Nanobody variants against a helix-turn-helix DNA binding domain protein

The starting design is a 121-residue nanobody that sits on a mostly helical surface of its target, a helix-turn-helix DNA binding domain protein, using all three CDR loops and part of its framework.

Target sequence: MSDTARHPSTQHLLDLFEYEHLPEPLQAVSMPFSTLAHALADQLGDGVEMTVGLRKLLESKDAMVRHAVIQRRARGASE

Starting nanobody: QVQLQESGGGLVQAGGSLRLSCAASGTIPSINQTGWYRQAPGKEREFVAAILFDWITNYADSVKGRFTISRDNAKNTVYLQMNSLKPEDTAVYYCAVFVIPDTTGLPAIYWGQGTQVTVSS

This is the structural model for those sequences.
Amino acid sequence: MSDTARHPSTQHLLDLFEYEHLPEPLQAVSMPFSTLAHALADQLGDGVEMTVGLRKLLESKDAMVRHAVIQRRARGASE
Amino acid sequence: QVQLQESGGGLVQAGGSLRLSCAASGTIPSINQTGWYRQAPGKEREFVAAILFDWITNYADSVKGRFTISRDNAKNTVYLQMNSLKPEDTAVYYCAVFVIPDTTGLPAIYWGQGTQVTVSS
């Protein structure tokens, strides 16, 4: 069964992994999280723990993107 | 730097198949991900498929079940097998490699030049 049967709460979370609007260096950090999130949702299916897992993965993605921003500012400042 | 060479595009009748290749060369960081994107005339570029490592895959809804992405690590080449092609699949297809460097480099995206896929009805 394909993606069209996906629970709305799962789809809402997956939409938050969209990365194409970000500056390219941040896209490179964010995209692996999107690929993993979609693959897990497709393969494991919906459920309460899927929602929990995607929220935690989203938090990790956000933290890693913030880390990349901080590193870029530090590198730019030291130039 | 990563250099990409796309191949495999062309003209095909509806219902046919094509296999695109994206060969990567140069200094390739160990953390990298390849995606395929496409852009039809007058439309914004859209995501088609992505592969993380050699087995974690994601597909746009419009191509699920028809397209398969795979990776040959020995050749640093990613493939997009396109089956049951439709006229709406007509576009320039681009591969992109998203990299996180192993050292002090910055995350980046490298884009291929694009390969035309035309599906006639």
């Amino acid at each position: 069964m394909s993606d069209t049967a996906r629970h709305p709460s799962t789809q809402h979370l997956l939409d938050l992994f969209e990365y194409e609007h970000l500056p390219e260096p941040l896209q490179a950090v964010s995209m692996p999280f999107s690929t993993l999130a979609h693959a897990l949702a497709d393969q494991l299916g919906d459920g309460v723990e899927m929602t929990v897992g995607l929220r935690k993965l989203l938090e990790s993605k956000d933290a890693m993107v913030r880390h990349a921003v901080i590193q870029r500012r530090a590198r730019g400042a030291s130039e | 730097q990563v250099q990409l060479q796309e191949s495999g595009g062309g003209l095909v009748q509806a219902g046919g198949s094509l296999r695109l290749s994206c060969a990567a060369s140069g200094t390739i960081p160990s953390i990298n991900q390849t995606g395929w994107y496409r852009q039809a005339p007058g439309k914004e570029r859209e995501f088609v498929a992505a592969i993380l490592f050699d087995w974690i895959t994601n597909y746009a809804d419009s191509v699920k079940g028809r397209f398969t992405i795979s990776r040959d690590n020995a050749k640093n080449t990613v493939y997009l097998q396109m089956n049951s092609l439709k006229p709406e699949d007509t576009a320039v297809y681009y591969c992109a490699v998203f990299v996180i460097p192993d050292t002090t480099g910055l995350p980046a995206i490298y884009w291929g030049q694009g390969t035309q896929v035309t599906v006639s009805s």

Numbering is sequential along each chain and follows no antibody scheme. Binder Q33 in CDR1 and L52, I56 and N58 in CDR2 gather around target T35. CDR3 covers the target from E24 to M31 and also reaches Y19 and R75. From the framework, Y37 and W111 hydrogen-bond to target Y19 and E24 respectively, and K64 forms a salt bridge with target D42.

Every structure and binding effect described here is predicted by computation, not measured. Each variant is made from the incumbent, the best design so far.

1. Q: What does Q33K do in CDR1? A: The modelled interaction gets much weaker, and the starting design stays. Q33 rests against target M31 and hydrogen-bonds to T35, whereas the lysine variant has no reliable pose. A charged amine may be a poor substitute for the neutral amide here.

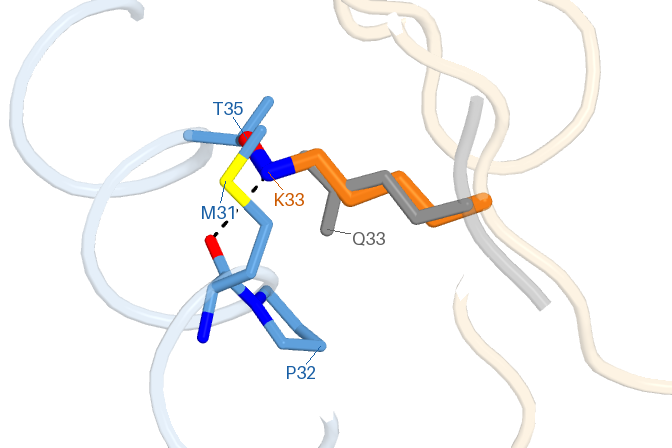
Q33K beside target M31, P32 and T35, with the old side chain gray, the new one orange and target residues blue. Throughout, dashed lines are the polar contacts of just the one model drawn; the text follows the consensus of the predictions, so the two can differ.

2. Q: How do I56E in CDR2 and V99A in CDR3 fare together? A: The variant ranks far lower. I56 lies against target T35 and L36, and V99 only grazes target A28; after mutation, the binder cannot be placed with confidence. Charge beside a leucine is a plausible cost, but neither mutation is tested alone.

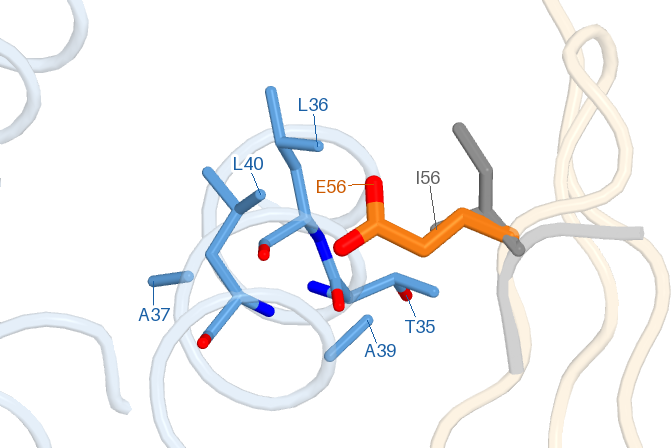
I56E overlaid on the earlier pose, near target T35, L36 and A39.

3. Q: What follows from I109W in CDR3? A: A large fall in rank. Isoleucine fits against target E24 and Q27, while tryptophan leaves the pose uncertain, perhaps because its double ring needs too much room.

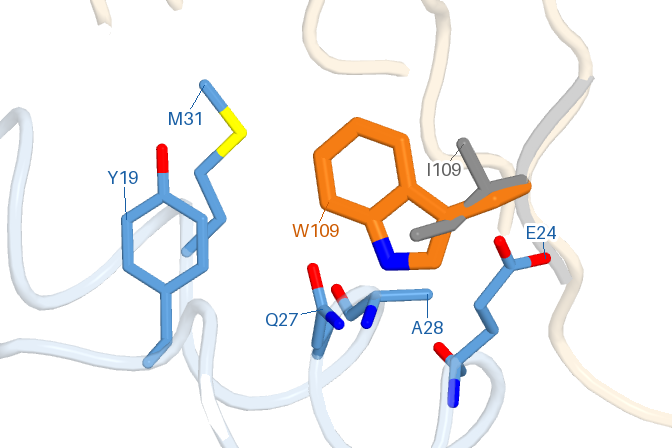
I109W overlaid on the earlier pose, near target E24, Q27 and A28.

4. Q: What about N58R in CDR2 with L106S in CDR3? A: The modelled interaction gets stronger, and both mutations carry forward. Arginine keeps asparagine's contacts with target T35 and H38, and its long, positive side chain adds a salt bridge to E18 and a hydrogen bond to S34. Serine gives up most of leucine's contact with target R75. The new bonds suggest arginine helps, though this variant cannot separate the two mutations.

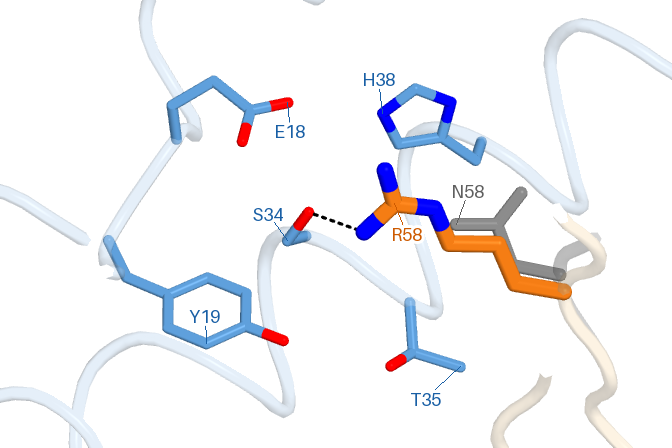
N58R with target E18, S34, T35 and H38.

5. Q: How does R58E in CDR2 compare? A: It ranks lower, so arginine stays. Glutamate hydrogen-bonds to target T35 and H38 but loses the links to E18 and S34. A negative charge probably suits the neighbourhood of target E18 less well.

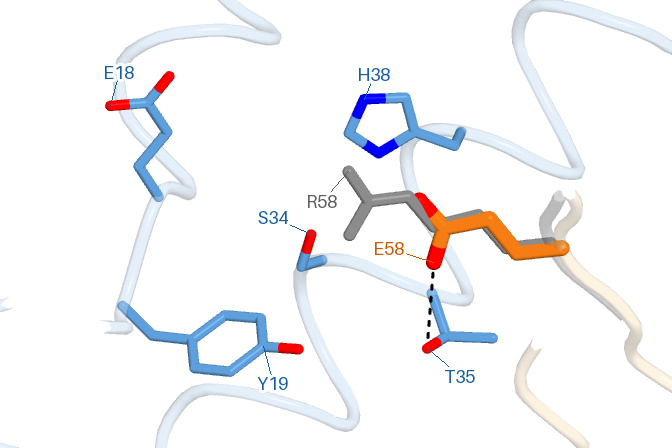
R58E with target E18, S34, T35 and H38.

6. Q: What is the effect of I31F in CDR1? A: This variant ranks higher and becomes the incumbent. Isoleucine has no consistent contact, while phenylalanine lies against target P32, and this pairing of an aromatic ring with proline likely supplies the gain. Elsewhere, binder R58 adds a hydrogen bond to target H38, and binder I56 eases off target T35.

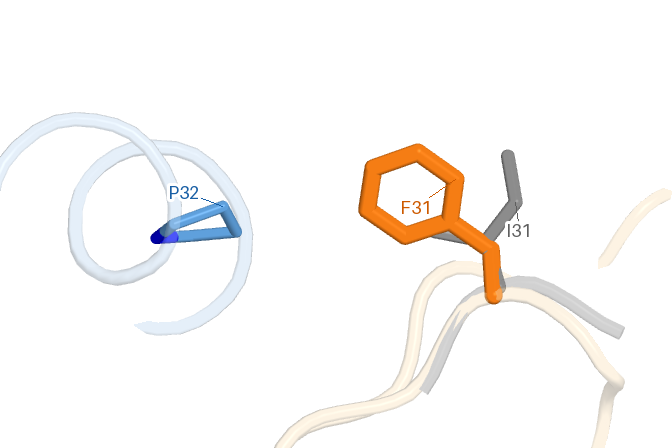
I31F with target P32.

7. Q: What happens when CDR3 takes F98I and P107R? A: The modelled interaction becomes far weaker. At position 98, isoleucine keeps target A28 and M31 but loses Y19 and Q27. Arginine trades proline's fit against target P25 and V29 for a glancing touch on E24, and binder W111 loses its hydrogen bond to that glutamate. Lost packing at either site could be responsible.

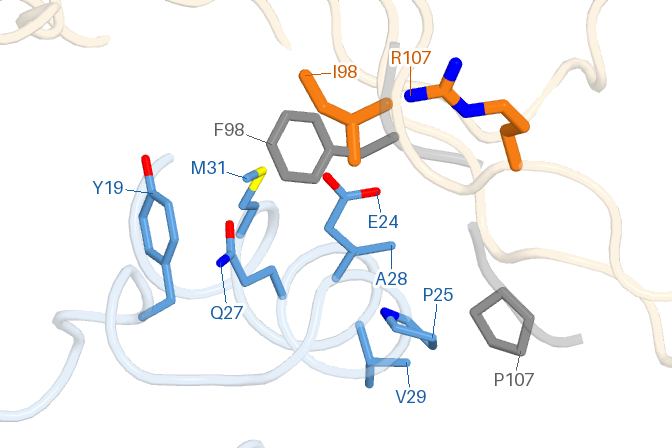
F98I and P107R with target Y19, E24, P25, Q27, A28, V29 and M31.

8. Q: Where does I56L in CDR2 land? A: About level with the incumbent, which keeps isoleucine. Leucine settles against target T35, L36 and A39, which isoleucine only brushes, yet the closer contact brings no evident benefit.

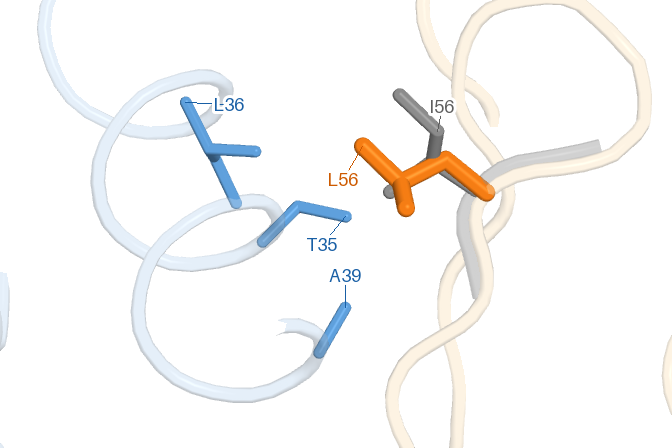
I56L with target T35, L36 and A39.

9. Q: What comes of R58H in CDR2 plus F98Y in CDR3? A: The rank is essentially unchanged, and neither is kept. Histidine stays against target T35 and H38 without arginine's hydrogen bonds, tyrosine meets the same residues as phenylalanine, and binder I56 regains target T35. The mutations may each be neutral or may offset one another.

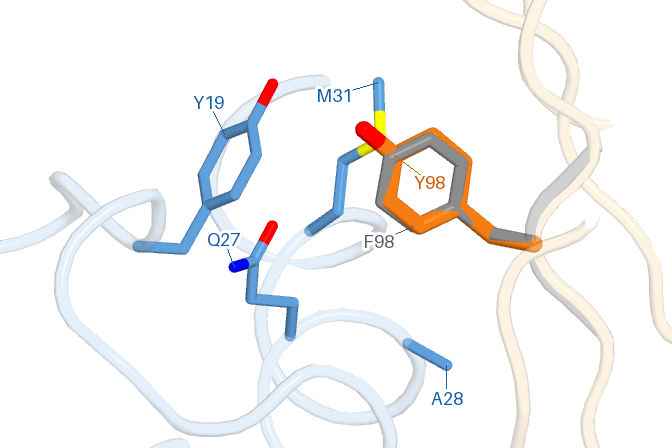
F98Y with target Y19, Q27, A28 and M31.

10. Q: How does the design respond to R58Y in CDR2? A: It ranks much lower. Arginine hydrogen-bonds to target S34 and H38, while tyrosine yields no dependable pose. Its large, rigid ring may not fit where a flexible chain does.

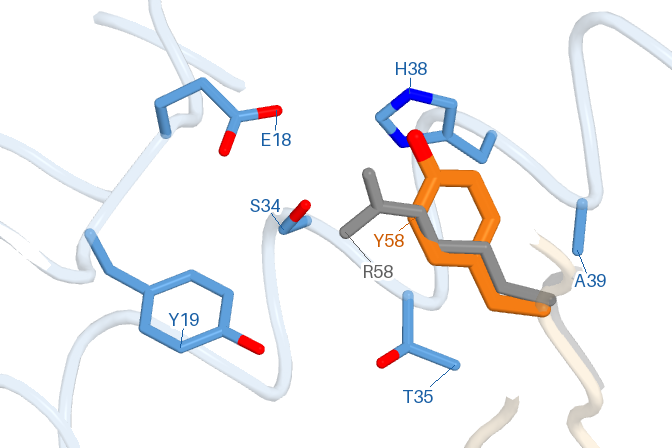
R58Y overlaid on the earlier pose, near target S34, T35 and H38.

11. Q: What does R58N in CDR2 do? A: It weakens the modelled interaction. Asparagine still touches target T35 and H38, but the hydrogen bonds to S34 and H38 disappear. Since binder S106 remains, this reversal isolates a benefit from arginine.

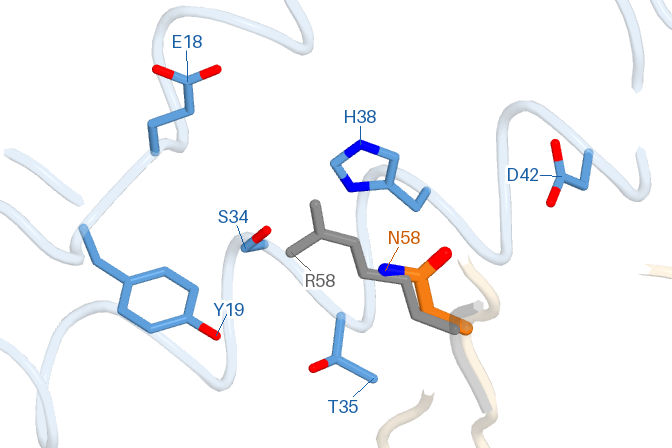
R58N with target E18, S34, T35 and H38.

12. Q: How does I109V in CDR3 fare? A: The modelled interaction strengthens, and valine joins the incumbent. It keeps isoleucine's contact with target E24 and drops Q27, while binder I56 returns to target T35. The contacts do not clearly explain the gain, though together with I109W it suggests limited space.

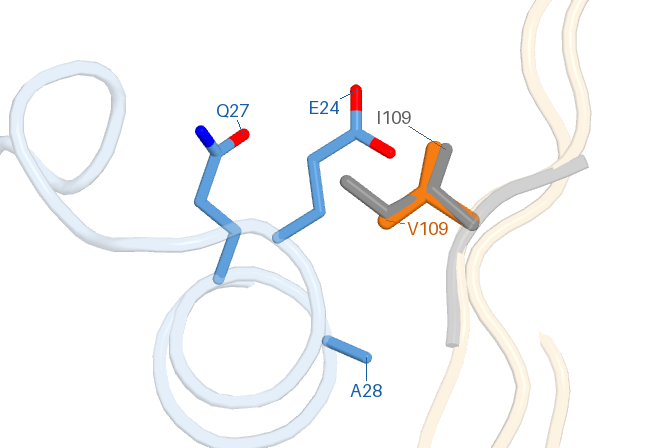
I109V with target E24, Q27 and A28.

13. Q: What results from Q33Y in CDR1 with I56N in CDR2? A: A far lower rank. Q33 contacts target M31 and T35, and I56 meets target T35 and L36, but the variant has no trustworthy placement. Added bulk at 33, added polarity at 56, or both may be the cause.

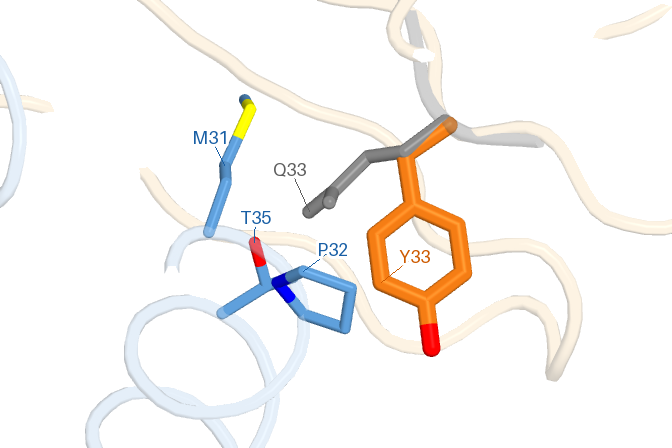
Q33Y overlaid on the earlier pose, near target M31, P32 and T35.

14. Q: And L52E in CDR2? A: The modelled interaction is much weaker. Leucine covers target P32 and T35, whereas glutamate gives no convincing pose. Burying a carboxylate against this largely nonpolar spot is probably costly.

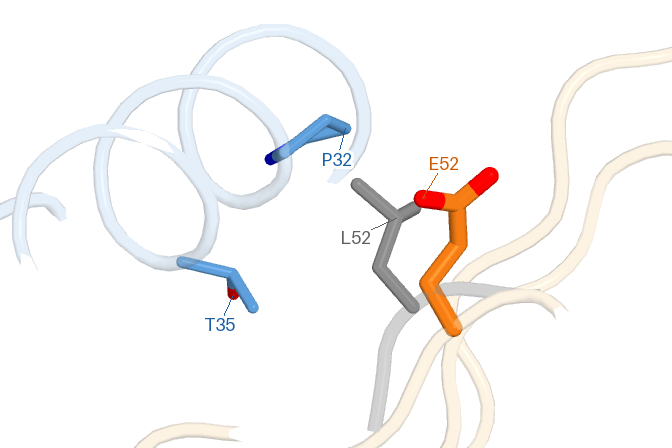
L52E overlaid on the earlier pose, near target P32 and T35.

15. Q: Where does R58I in CDR2 rank? A: Lower than the incumbent. Isoleucine touches target M1 and A39 as well as T35 and H38, and binder D61 reaches target S2. However, arginine's hydrogen bonds vanish and binder I56 loses its packing against target T35 and L36, which apparently outweighs the additions.

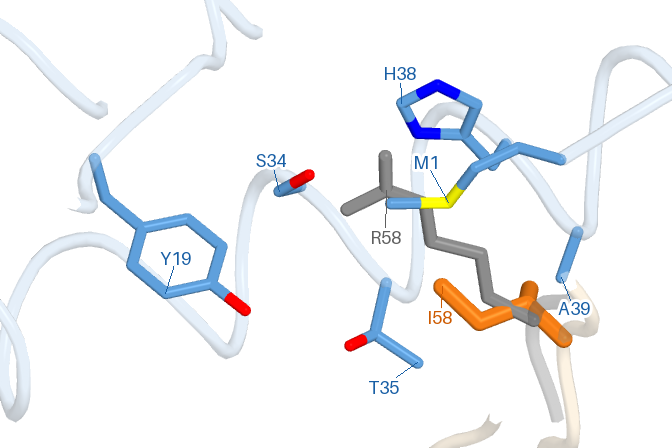
R58I with target M1, S34, T35, H38 and A39.

16. Q: What do F31I in CDR1 and R58N in CDR2 do together? A: The modelled interaction gets weaker, and the incumbent stands. Position 31 loses target P32, and position 58 loses its hydrogen bonds to target S34 and H38. This agrees with variants 6 and 11, which test each position separately.

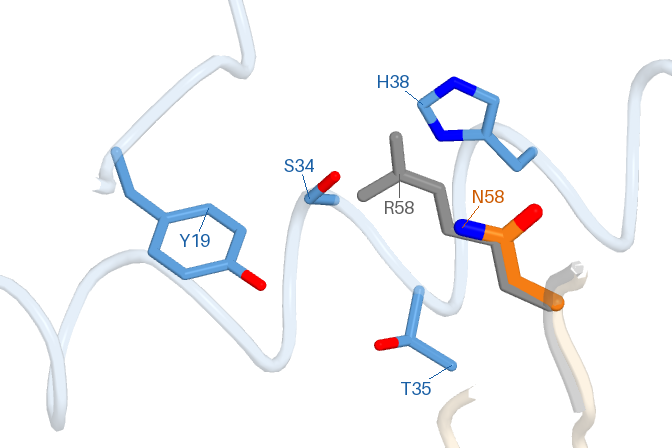
R58N with target Y19, S34, T35 and H38.

The best design is variant 12, which carries I31F, N58R, L106S and I109V. It ranks far higher than the start, and its interface is predicted with confidence.

Final nanobody: QVQLQESGGGLVQAGGSLRLSCAASGTIPSFNQTGWYRQAPGKEREFVAAILFDWITRYADSVKGRFTISRDNAKNTVYLQMNSLKPEDTAVYYCAVFVIPDTTGSPAVYWGQGTQVTVSS

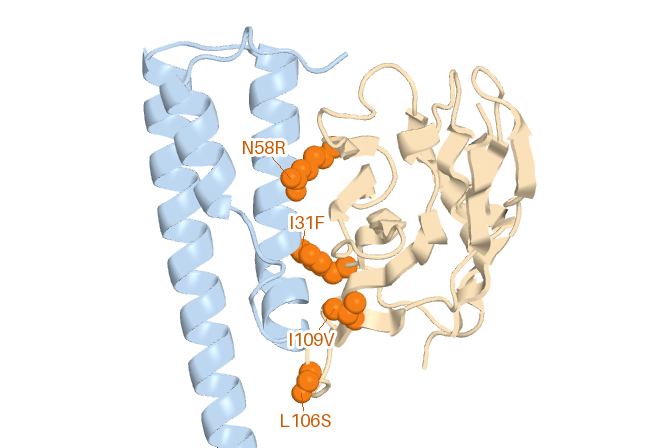
The final complex, with the target pale blue, the binder pale orange and side chains that differ from the start as orange spheres.

Along the target helix from M31 to H38, the predictions favor a binder that combines nonpolar cover with specific hydrogen bonds. Binder F31 and L52 cover target P32, isoleucine or leucine at 56 meets target L36, and binder Q33 bonds to target T35. At binder position 58, arginine ranks above asparagine, glutamate, isoleucine and tyrosine, while histidine ties when paired with F98Y. Arginine's bonds to target S34 and H38 appear in the final model, but its earlier salt bridge to E18 does not.

In CDR3, the favored pattern is an aromatic ring at 98 spanning target Y19 and M31, proline at 107 against target P25 and V29, and a compact valine at 109. Binder I100 also rests on target A28 and V29, and binder S106 hydrogen-bonds to target R75, though their separate contributions are untested, as are those of framework Y37, K64 and W111.

The predictions argue against lysine at binder position 33, glutamate at 52, tyrosine at 58 and tryptophan at 109. Polar residues at 56, Q33Y, V99A, F98I and P107R also call for caution, although the evidence against them comes only from paired mutations.